Side-chain changes in a minibinder against UspE

The target is universal stress protein UspE from Rhodobacterales.

Target sequence: MLPQVNDILFATDLSENANNALRHALSMAQAHDARVHVLHVTEPLTQDAIVTMQLFFQDEASRKKAIKDRHASVKAMLKTNQKDFVKSLSKEEKEAYKRVESVELVDGHPAESILQRAKEFNCGLIVMGTHEHGTGHTFIGTVVKRVLRRSSIPTLVVPHLG

Starting binder sequence: MSSEEKFKKLQEDVEELIRKFLPEFTEEELKKLIKAFKNMLKRIRKKNISIGEIFFVEFVLKAAIEQLEKEGQKDLKKLAEKVLKKIRELIKEN

This is the structural model for those sequences.
Amino acid sequence: MLPQVNDILFATDLSENANNALRHALSMAQAHDARVHVLHVTEPLTQDAIVTMQLFFQDEASRKKAIKDRHASVKAMLKTNQKDFVKSLSKEEKEAYKRVESVELVDGHPAESILQRAKEFNCGLIVMGTHEHGTGHTFIGTVVKRVLRRSSIPTLVVPHLG
Amino acid sequence: MSSEEKFKKLQEDVEELIRKFLPEFTEEELKKLIKAFKNMLKRIRKKNISIGEIFFVEFVLKAAIEQLEKEGQKDLKKLAEKVLKKIRELIKEN
Repeated sequence: MLPQVNDILFATDLSENANNALRHALSMAQAHDARVHVLHVTEPLTQDAIVTMQLFFQDEASRKKAIKDRHASVKAMLKTNQKDFVKSLSKEEKEAYKRVESVELVDGHPAESILQRAKEFNCGLIVMGTHEHGTGHTFIGTVVKRVLRRSSIPTLVVPHLG
Repeated sequence: MSSEEKFKKLQEDVEELIRKFLPEFTEEELKKLIKAFKNMLKRIRKKNISIGEIFFVEFVLKAAIEQLEKEGQKDLKKLAEKVLKKIRELIKEN
């Protein structure tokens, strides 16, 4: 029996290039009669951001508010990104978008969170985009490389259209 | 002005802003903050920065602009607004 793809995890970095990758995820979902789970992972604050927060916001309440406001802003961006993407679609493509089962923001390390959510949704495919390097060549980012290295789930890597 | 020259000027403007905005900080604290912010700017330039960290950088600058408005420090507020504009331009260069 050939493998079945009933659920697809689409990991977005919220860039315009991610929209092309989502179109490919929808195409695959349509072909397989599958559901799409959209995920953005918010990385932990870098040490530089932590130092800046501690020095600039010297009381605990202000630091907690800054963290909460950051999370809310990214969540709002994810929602707007999906709304704007849907607006750009034709009627036929909007029908395919109905296959999006969930749109989720998760705090954590990107590759690990992507793999964990793909397992939790029992996904048969992960879809991710790439970036263009300044010479027009496709750049495969650290997150994509780590997913490919660790995943037992097939991964579709969608190149930047240039 | 070259892209490298523009970036160096942005880093200089950030250092000037931090030192003038936080004059009661020790030199050690100022150096730490300036280094952290310059590192974040380098990651923005190299397109190696998360959306969440971009929002954090903008949040800090907007907070500084608001405080400078409240204090009536018009020249320093103009510098902060210039820095924020340059950072947004840097992000668009993606």

All structures and effects described here come from computation, not from experiment.

The starting binder is the first template, the design against which a variant is compared. Its Leu33 rests on target Thr52, and its Ala36 on target Asp48 and Val51. If it undergoes Leu33→Phe and Ala36→Tyr, the complex is predicted to form far less readily. No reliable binding arrangement emerges. The rings may crowd the binder's second helix off the target, but neither change is tested alone.

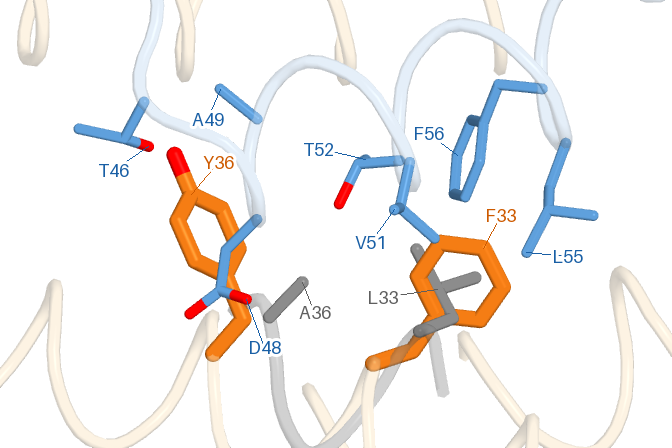
Leu33→Phe and Ala36→Tyr near target Asp48, Val51 and Thr52, with old side chains gray, new ones orange and target residues blue. In every panel, a dashed line is a polar contact in that particular model; a bond that most other predictions lack is treated as absent in the text.

Phe55→Val shrinks a residue of the binder's third helix that touches target Ser73, Val74 and Met77. Predicted affinity improves, and this variant becomes the template. Valine keeps Val74 and Met77 and meets target Arg70 in place of Ser73. A compact hydrophobic group probably fits this helical surface more easily than a ring.

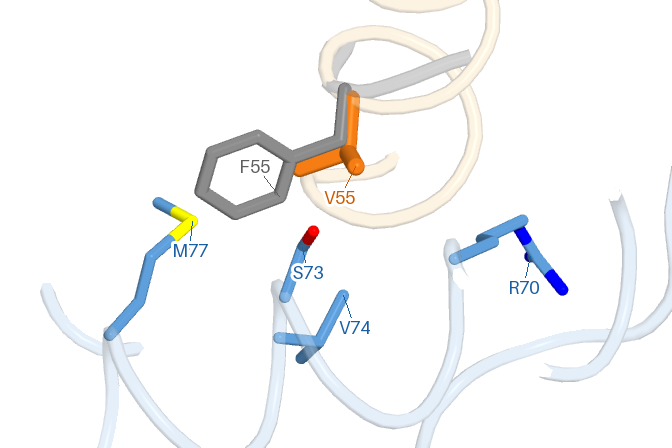
Phe55→Val with target Arg70, Ser73, Val74 and Met77.

Phe25→Trp enlarges a binder loop residue lying against target Leu55 and Gln58, while Glu89→Lys alters one with no lasting target contact. The variant is expected to lose affinity. Tryptophan retains only Leu55, and binder Glu29 and Ala63 lose target Leu55 and Phe56, respectively. The larger ring may disturb nearby packing, though the charge reversal could also matter.

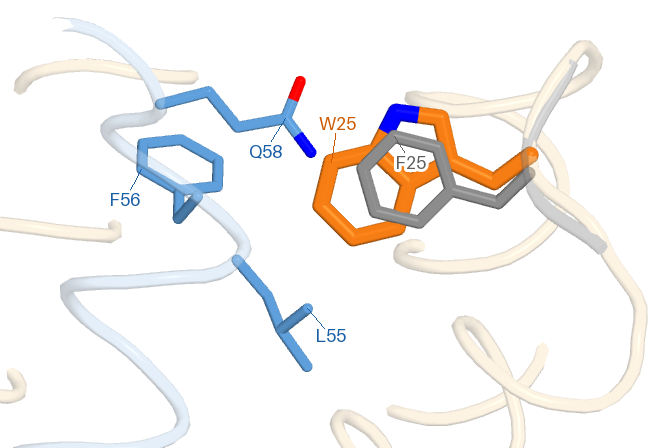
Phe25→Trp with target Leu55, Phe56 and Gln58.

Glu29→Met and Met40→Ser change the second helix, where the glutamate touches target Leu55 and the methionine spans target Asp48, Ala49 and Thr52. The variant's computed affinity falls sharply. Met29 only grazes Leu55, Ser40 hardly reaches Asp48, and binder Ala63 leaves target Phe56. Serine likely leaves a gap where methionine lay, but the two effects cannot be separated.

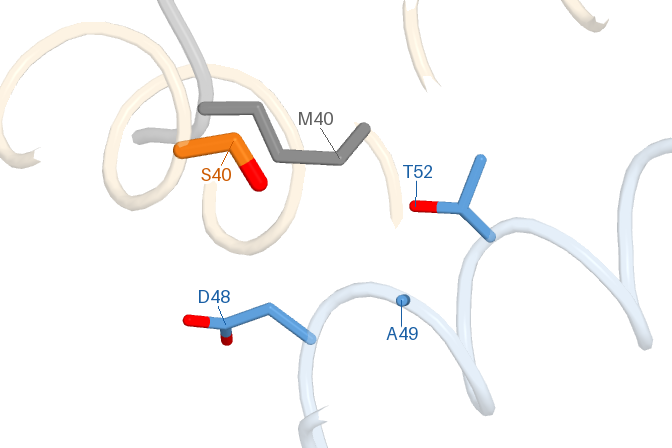
Met40→Ser with target Asp48, Ala49 and Thr52.

Met40→Tyr replaces the same methionine, and Ile51→Ser replaces a third-helix residue touching target Leu14 and Met77. With both changes, the complex is predicted to form much less readily. Tyrosine hydrogen-bonds to target Thr52 and the backbone of Asp48 and Ala49, serine bonds to target His40, and binder Ala36 loses target Val51. The added hydrogen bonds apparently do not repay the lost hydrophobic packing.

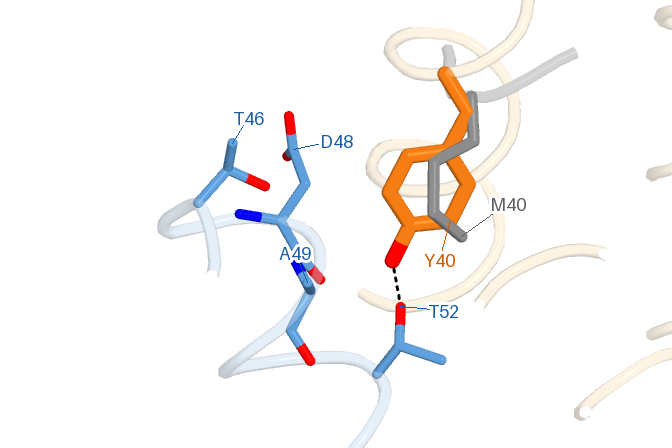
Met40→Tyr with target Thr46, Asp48, Ala49 and Thr52.

Gly52→Ala and Ala64→Val add bulk to the third helix. The glycine makes a backbone hydrogen bond with target Arg70, and Ala64 touches target Phe56. Predicted affinity declines from that of the template. Both contacts survive, but binder Val55 loses Arg70. A small shift of the helix, from either change, may be responsible.

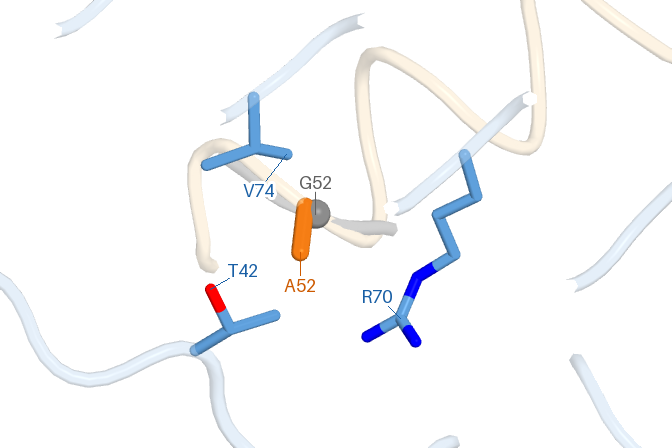
Gly52→Ala with target Thr42, Arg70 and Val74.

Glu53→Asn shortens and neutralizes a binder side chain that lies against and hydrogen-bonds to Thr46 in a target loop. The variant is expected to lose affinity. Asparagine bonds to the backbone of target Pro44 and Thr46 and touches Leu45. However, binder Arg43 loses its hydrogen bond to Thr46 and its salt bridge with target Asp48, and binder Phe59 leaves target Phe57. Glutamate may therefore help position Arg43 as well as making its own contact.

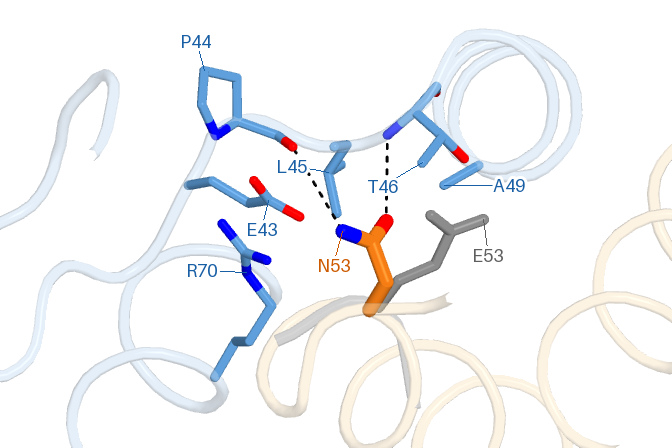
Glu53→Asn with target Pro44, Leu45 and Thr46.

Gly52→Trp puts the largest side chain where the binder has only a backbone bond to target Arg70. The variant's modelled affinity drops steeply. Tryptophan touches target Leu14, His40, Thr42 and Val74 and hydrogen-bonds to His40, but Arg70 loses both the backbone bond and its contact with binder Val55. The ring probably props the helix away from Arg70, at a cost the new contacts cannot cover.

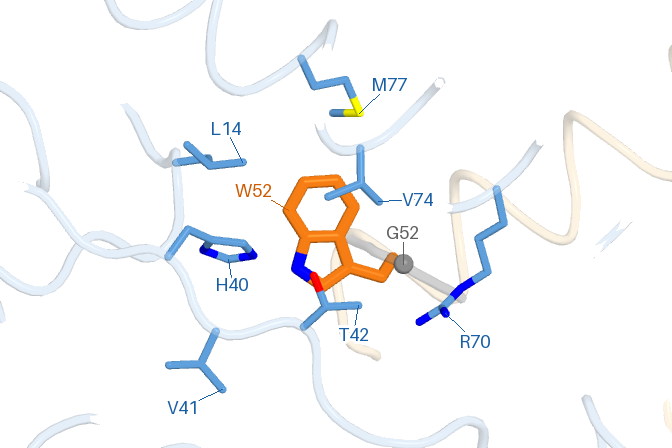
Gly52→Trp with target Leu14, His40, Thr42, Arg70 and Val74.

Phe37, in the binder's second helix, only brushes target Thr52. If the binder undergoes Phe37→Thr, the complex is predicted to form far less readily. The variant cannot be placed on the target with confidence. So faint a contact does not explain this, and the ring may instead support the binder's own fold.

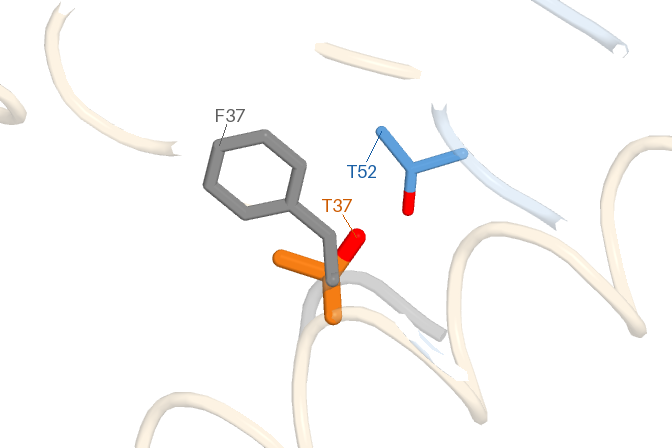
Phe37→Thr with target Thr52.

Phe59→Lys and Val60→Leu alter neighbours in the third helix. The phenylalanine lies against target Phe57, Ala66 and Asp69, and the valine against target Thr52 and Phe56. Predicted affinity falls below that of the template. Lysine keeps only Asp69 and hydrogen-bonds to target Ser73, while leucine trades Thr52 for Phe57. Elsewhere, binder Arg43 and Ser50 gain packing against target Thr46 and Glu43, and binder Glu29 leaves target Leu55. Losing the ring's hydrophobic contacts is a plausible cause, though the leucine may contribute.

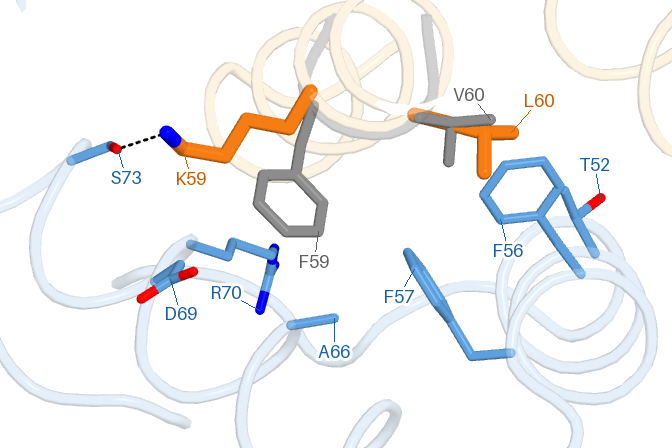
Phe59→Lys and Val60→Leu with target Thr52, Phe56, Phe57, Ala66, Asp69 and Ser73.

Ala36→Ile puts a branched side chain where a binder methyl group meets target Asp48 and Val51. The variant is expected to lose much of its affinity, and no dependable bound structure is found. The helices may approach too closely here to admit a bulky residue, which would also fit the earlier variant carrying Tyr36.

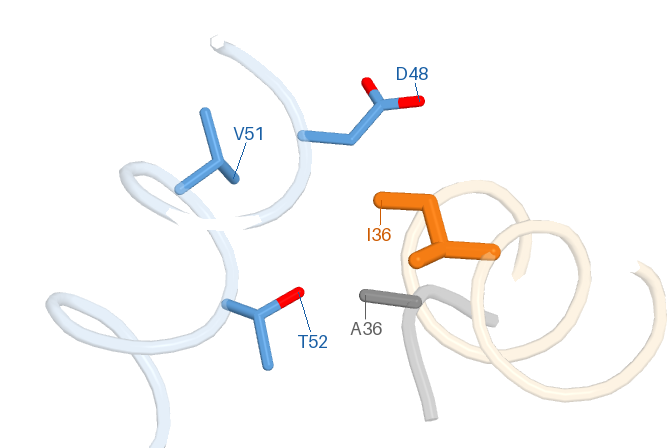
Ala36→Ile with target Asp48, Val51 and Thr52.

Leu22→Phe changes a binder loop residue with no persistent target contact, and Phe59→His changes the ring that touches target Phe57, Ala66 and Asp69. The variant's computed affinity increases, and both changes enter the template. Phe22 reaches target Phe56, histidine keeps Asp69 and hydrogen-bonds to target Ser73, and binder Glu29 loses target Leu55. Histidine makes the same contacts as the earlier lysine, so the new aromatic pairing may be what helps, but neither change is isolated.

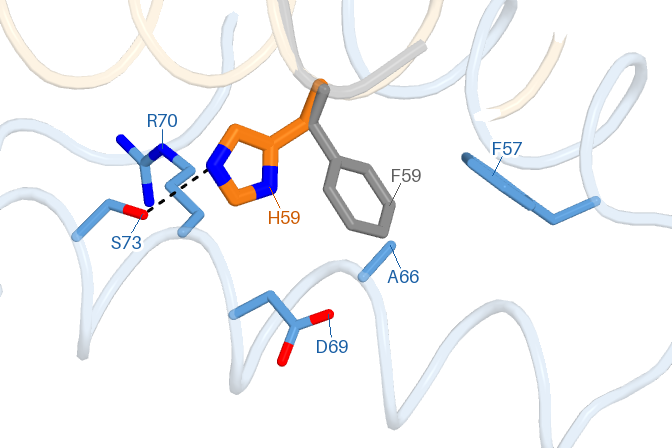
Phe59→His with target Phe57, Ala66, Asp69 and Ser73.

Phe25→Asn removes the ring resting on target Leu55, and Glu53→Lys reverses the charge of the residue bonded to target Thr46. With these changes, the complex is predicted to form far less readily. The binder's placement is too uncertain to assign contacts. Lysine may repel binder Arg43 and upset the polar contacts around Thr46, although the asparagine could also play a part.

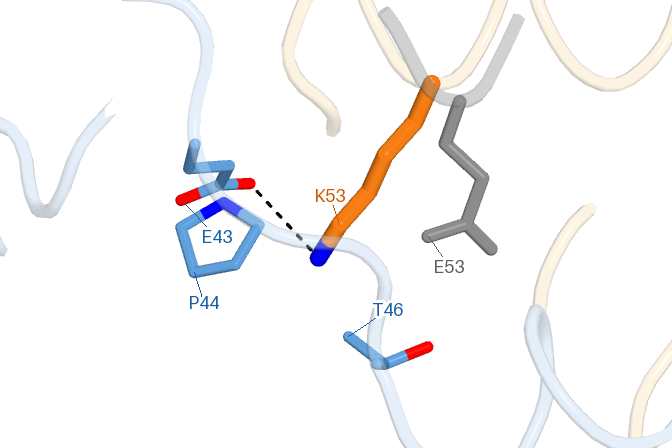
Glu53→Lys with target Glu43, Pro44 and Thr46.

Gly52→Asp adds a short acidic side chain at the binder position whose backbone bonds to target Arg70. Predicted affinity stays about level with that of the template, which keeps its glycine. Aspartate preserves the backbone bond, hydrogen-bonds to target His40 and touches target Thr42, but it also sits close to target Glu43. Repulsion between the two acids may cancel the benefit of the new contacts.

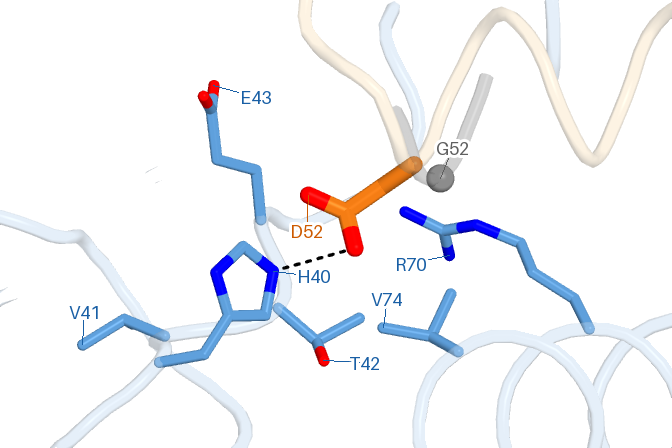
Gly52→Asp with target His40, Thr42, Glu43 and Arg70.

Phe25→Ala trims the binder loop residue on target Leu55 to a methyl group. The variant is expected to keep roughly the same affinity, and the change is not carried forward. Alanine has no lasting target contact, but binder Glu29 returns to Leu55 and may compensate. Since the ring seems dispensable, its loss alone is unlikely to explain the result for Phe25→Asn with Glu53→Lys.

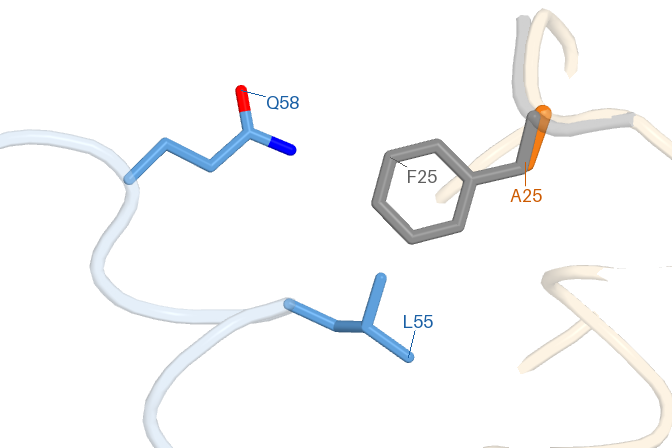
Phe25→Ala with target Leu55 and Gln58.

Ala36→Leu lengthens the second-helix residue facing target Asp48 and Val51. The variant's modelled affinity decreases greatly, and no convincing complex emerges. Leucine suits helices better than isoleucine does yet fares similarly, which points to size as the obstacle.

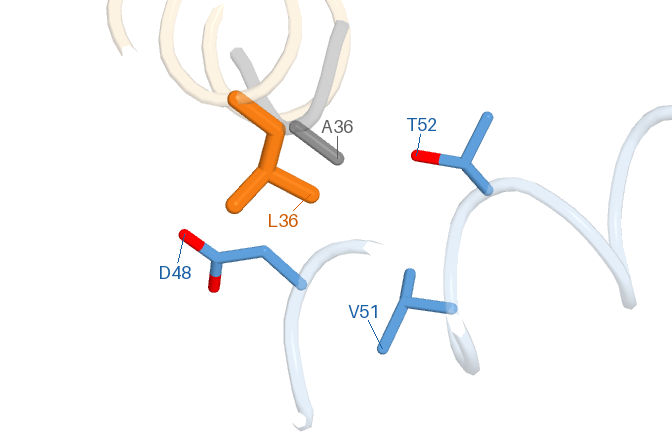
Ala36→Leu with target Asp48, Val51 and Thr52.

Phe56→Trp and His59→Tyr enlarge two rings on the binder's third helix. The phenylalanine touches target Leu45, Ala49, Thr52 and Met53, while the histidine touches target Asp69 and bonds to Ser73. With both changes, the complex is predicted to form more readily, and this variant becomes the template. Tryptophan keeps Leu45, Ala49 and Met53, extends to target Phe57, Ala66 and Arg70, and hydrogen-bonds to Thr52 and the Ala49 backbone. Tyrosine lies against Phe57, Ala66 and Asp69 and hydrogen-bonds to the aspartate. Together the rings probably fill the space between two target helices more completely, outweighing contacts lost by binder Arg43, Val60 and Ala64.

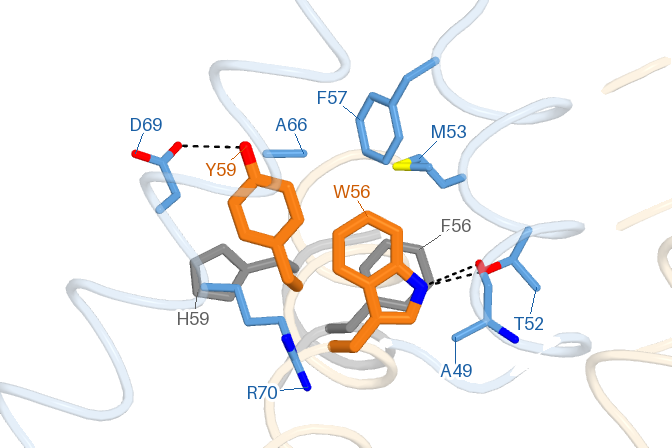
Phe56→Trp and His59→Tyr with target Ala49, Thr52, Met53, Phe57, Ala66, Asp69 and Arg70.

Val55→Tyr replaces the binder residue on target Arg70, Val74 and Met77, and Trp56→Ile replaces the ring that spans the two target helices. Predicted affinity declines steeply. Tyrosine touches target Asp69, Arg70 and Ser73 but leaves Val74 and Met77. Isoleucine keeps only target Leu45, Met53 and Arg70 and cannot make the tryptophan's hydrogen bonds. Binder Val60 gains target Thr52 and Phe57, apparently too little to offset the losses at the two changed positions.

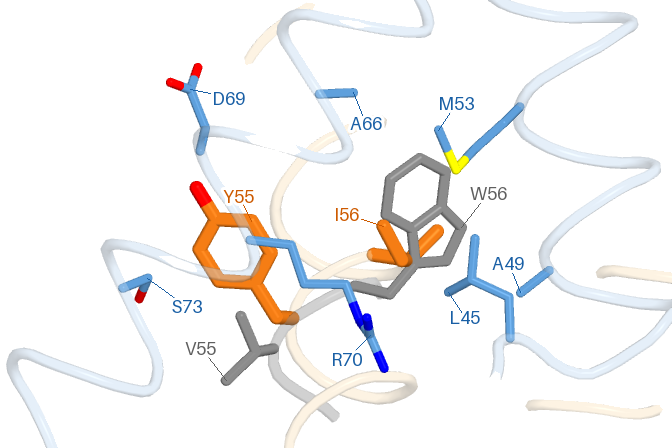
Val55→Tyr and Trp56→Ile with target Leu45, Ala49, Met53, Asp69, Arg70 and Ser73.

The best design overall differs from the starting binder by Leu22→Phe, Phe55→Val, Phe56→Trp and Phe59→Tyr, the last reached by way of histidine. It is predicted to bind far better than the starting binder, and its interface is modelled with confidence.

Final binder sequence: MSSEEKFKKLQEDVEELIRKFFPEFTEEELKKLIKAFKNMLKRIRKKNISIGEIVWVEYVLKAAIEQLEKEGQKDLKKLAEKVLKKIRELIKEN

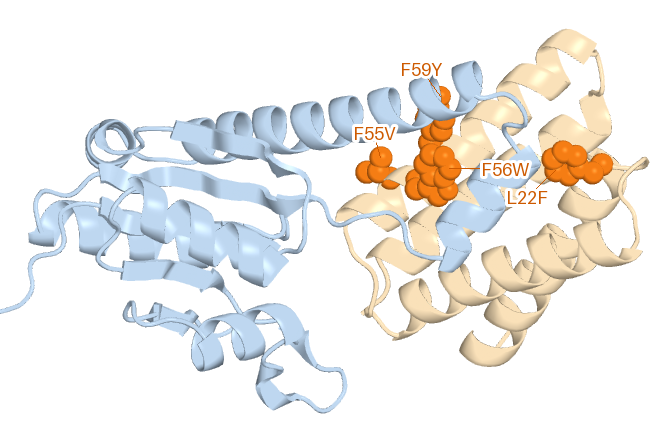
The whole final complex, with the target pale blue, the binder pale orange and the side chains that differ from the start as orange spheres.

The predictions favor an interface carried by the binder's second and third helices. On the third, they favor aromatic side chains that also hydrogen-bond, with Trp56 and Tyr59 together covering the surface around target Met53, Phe57 and Ala66. Beside them, binder Val55 supplies a compact hydrophobic group for target Val74 and Met77, and binder Ile51 covers target Leu14. Binder position 52 should preserve its backbone bond to target Arg70, with glycine and aspartate doing about equally well, and position 53 is best left as glutamate facing target Thr46.

On the second helix, the predictions favor a very small residue at 36, phenylalanine at 37 and a flexible hydrophobic methionine at 40, with binder Asn39 and Arg43 as polar partners for target Asp48. Binder Phe21 and Phe22 give target Phe56 aromatic neighbours, whereas the ring at binder position 25 appears optional. The predictions weigh against bulk at 36, a large ring at 52 or 55, loss of the acid at 53, and giving up hydrophobic packing at 40 and 51 for extra hydrogen bonds.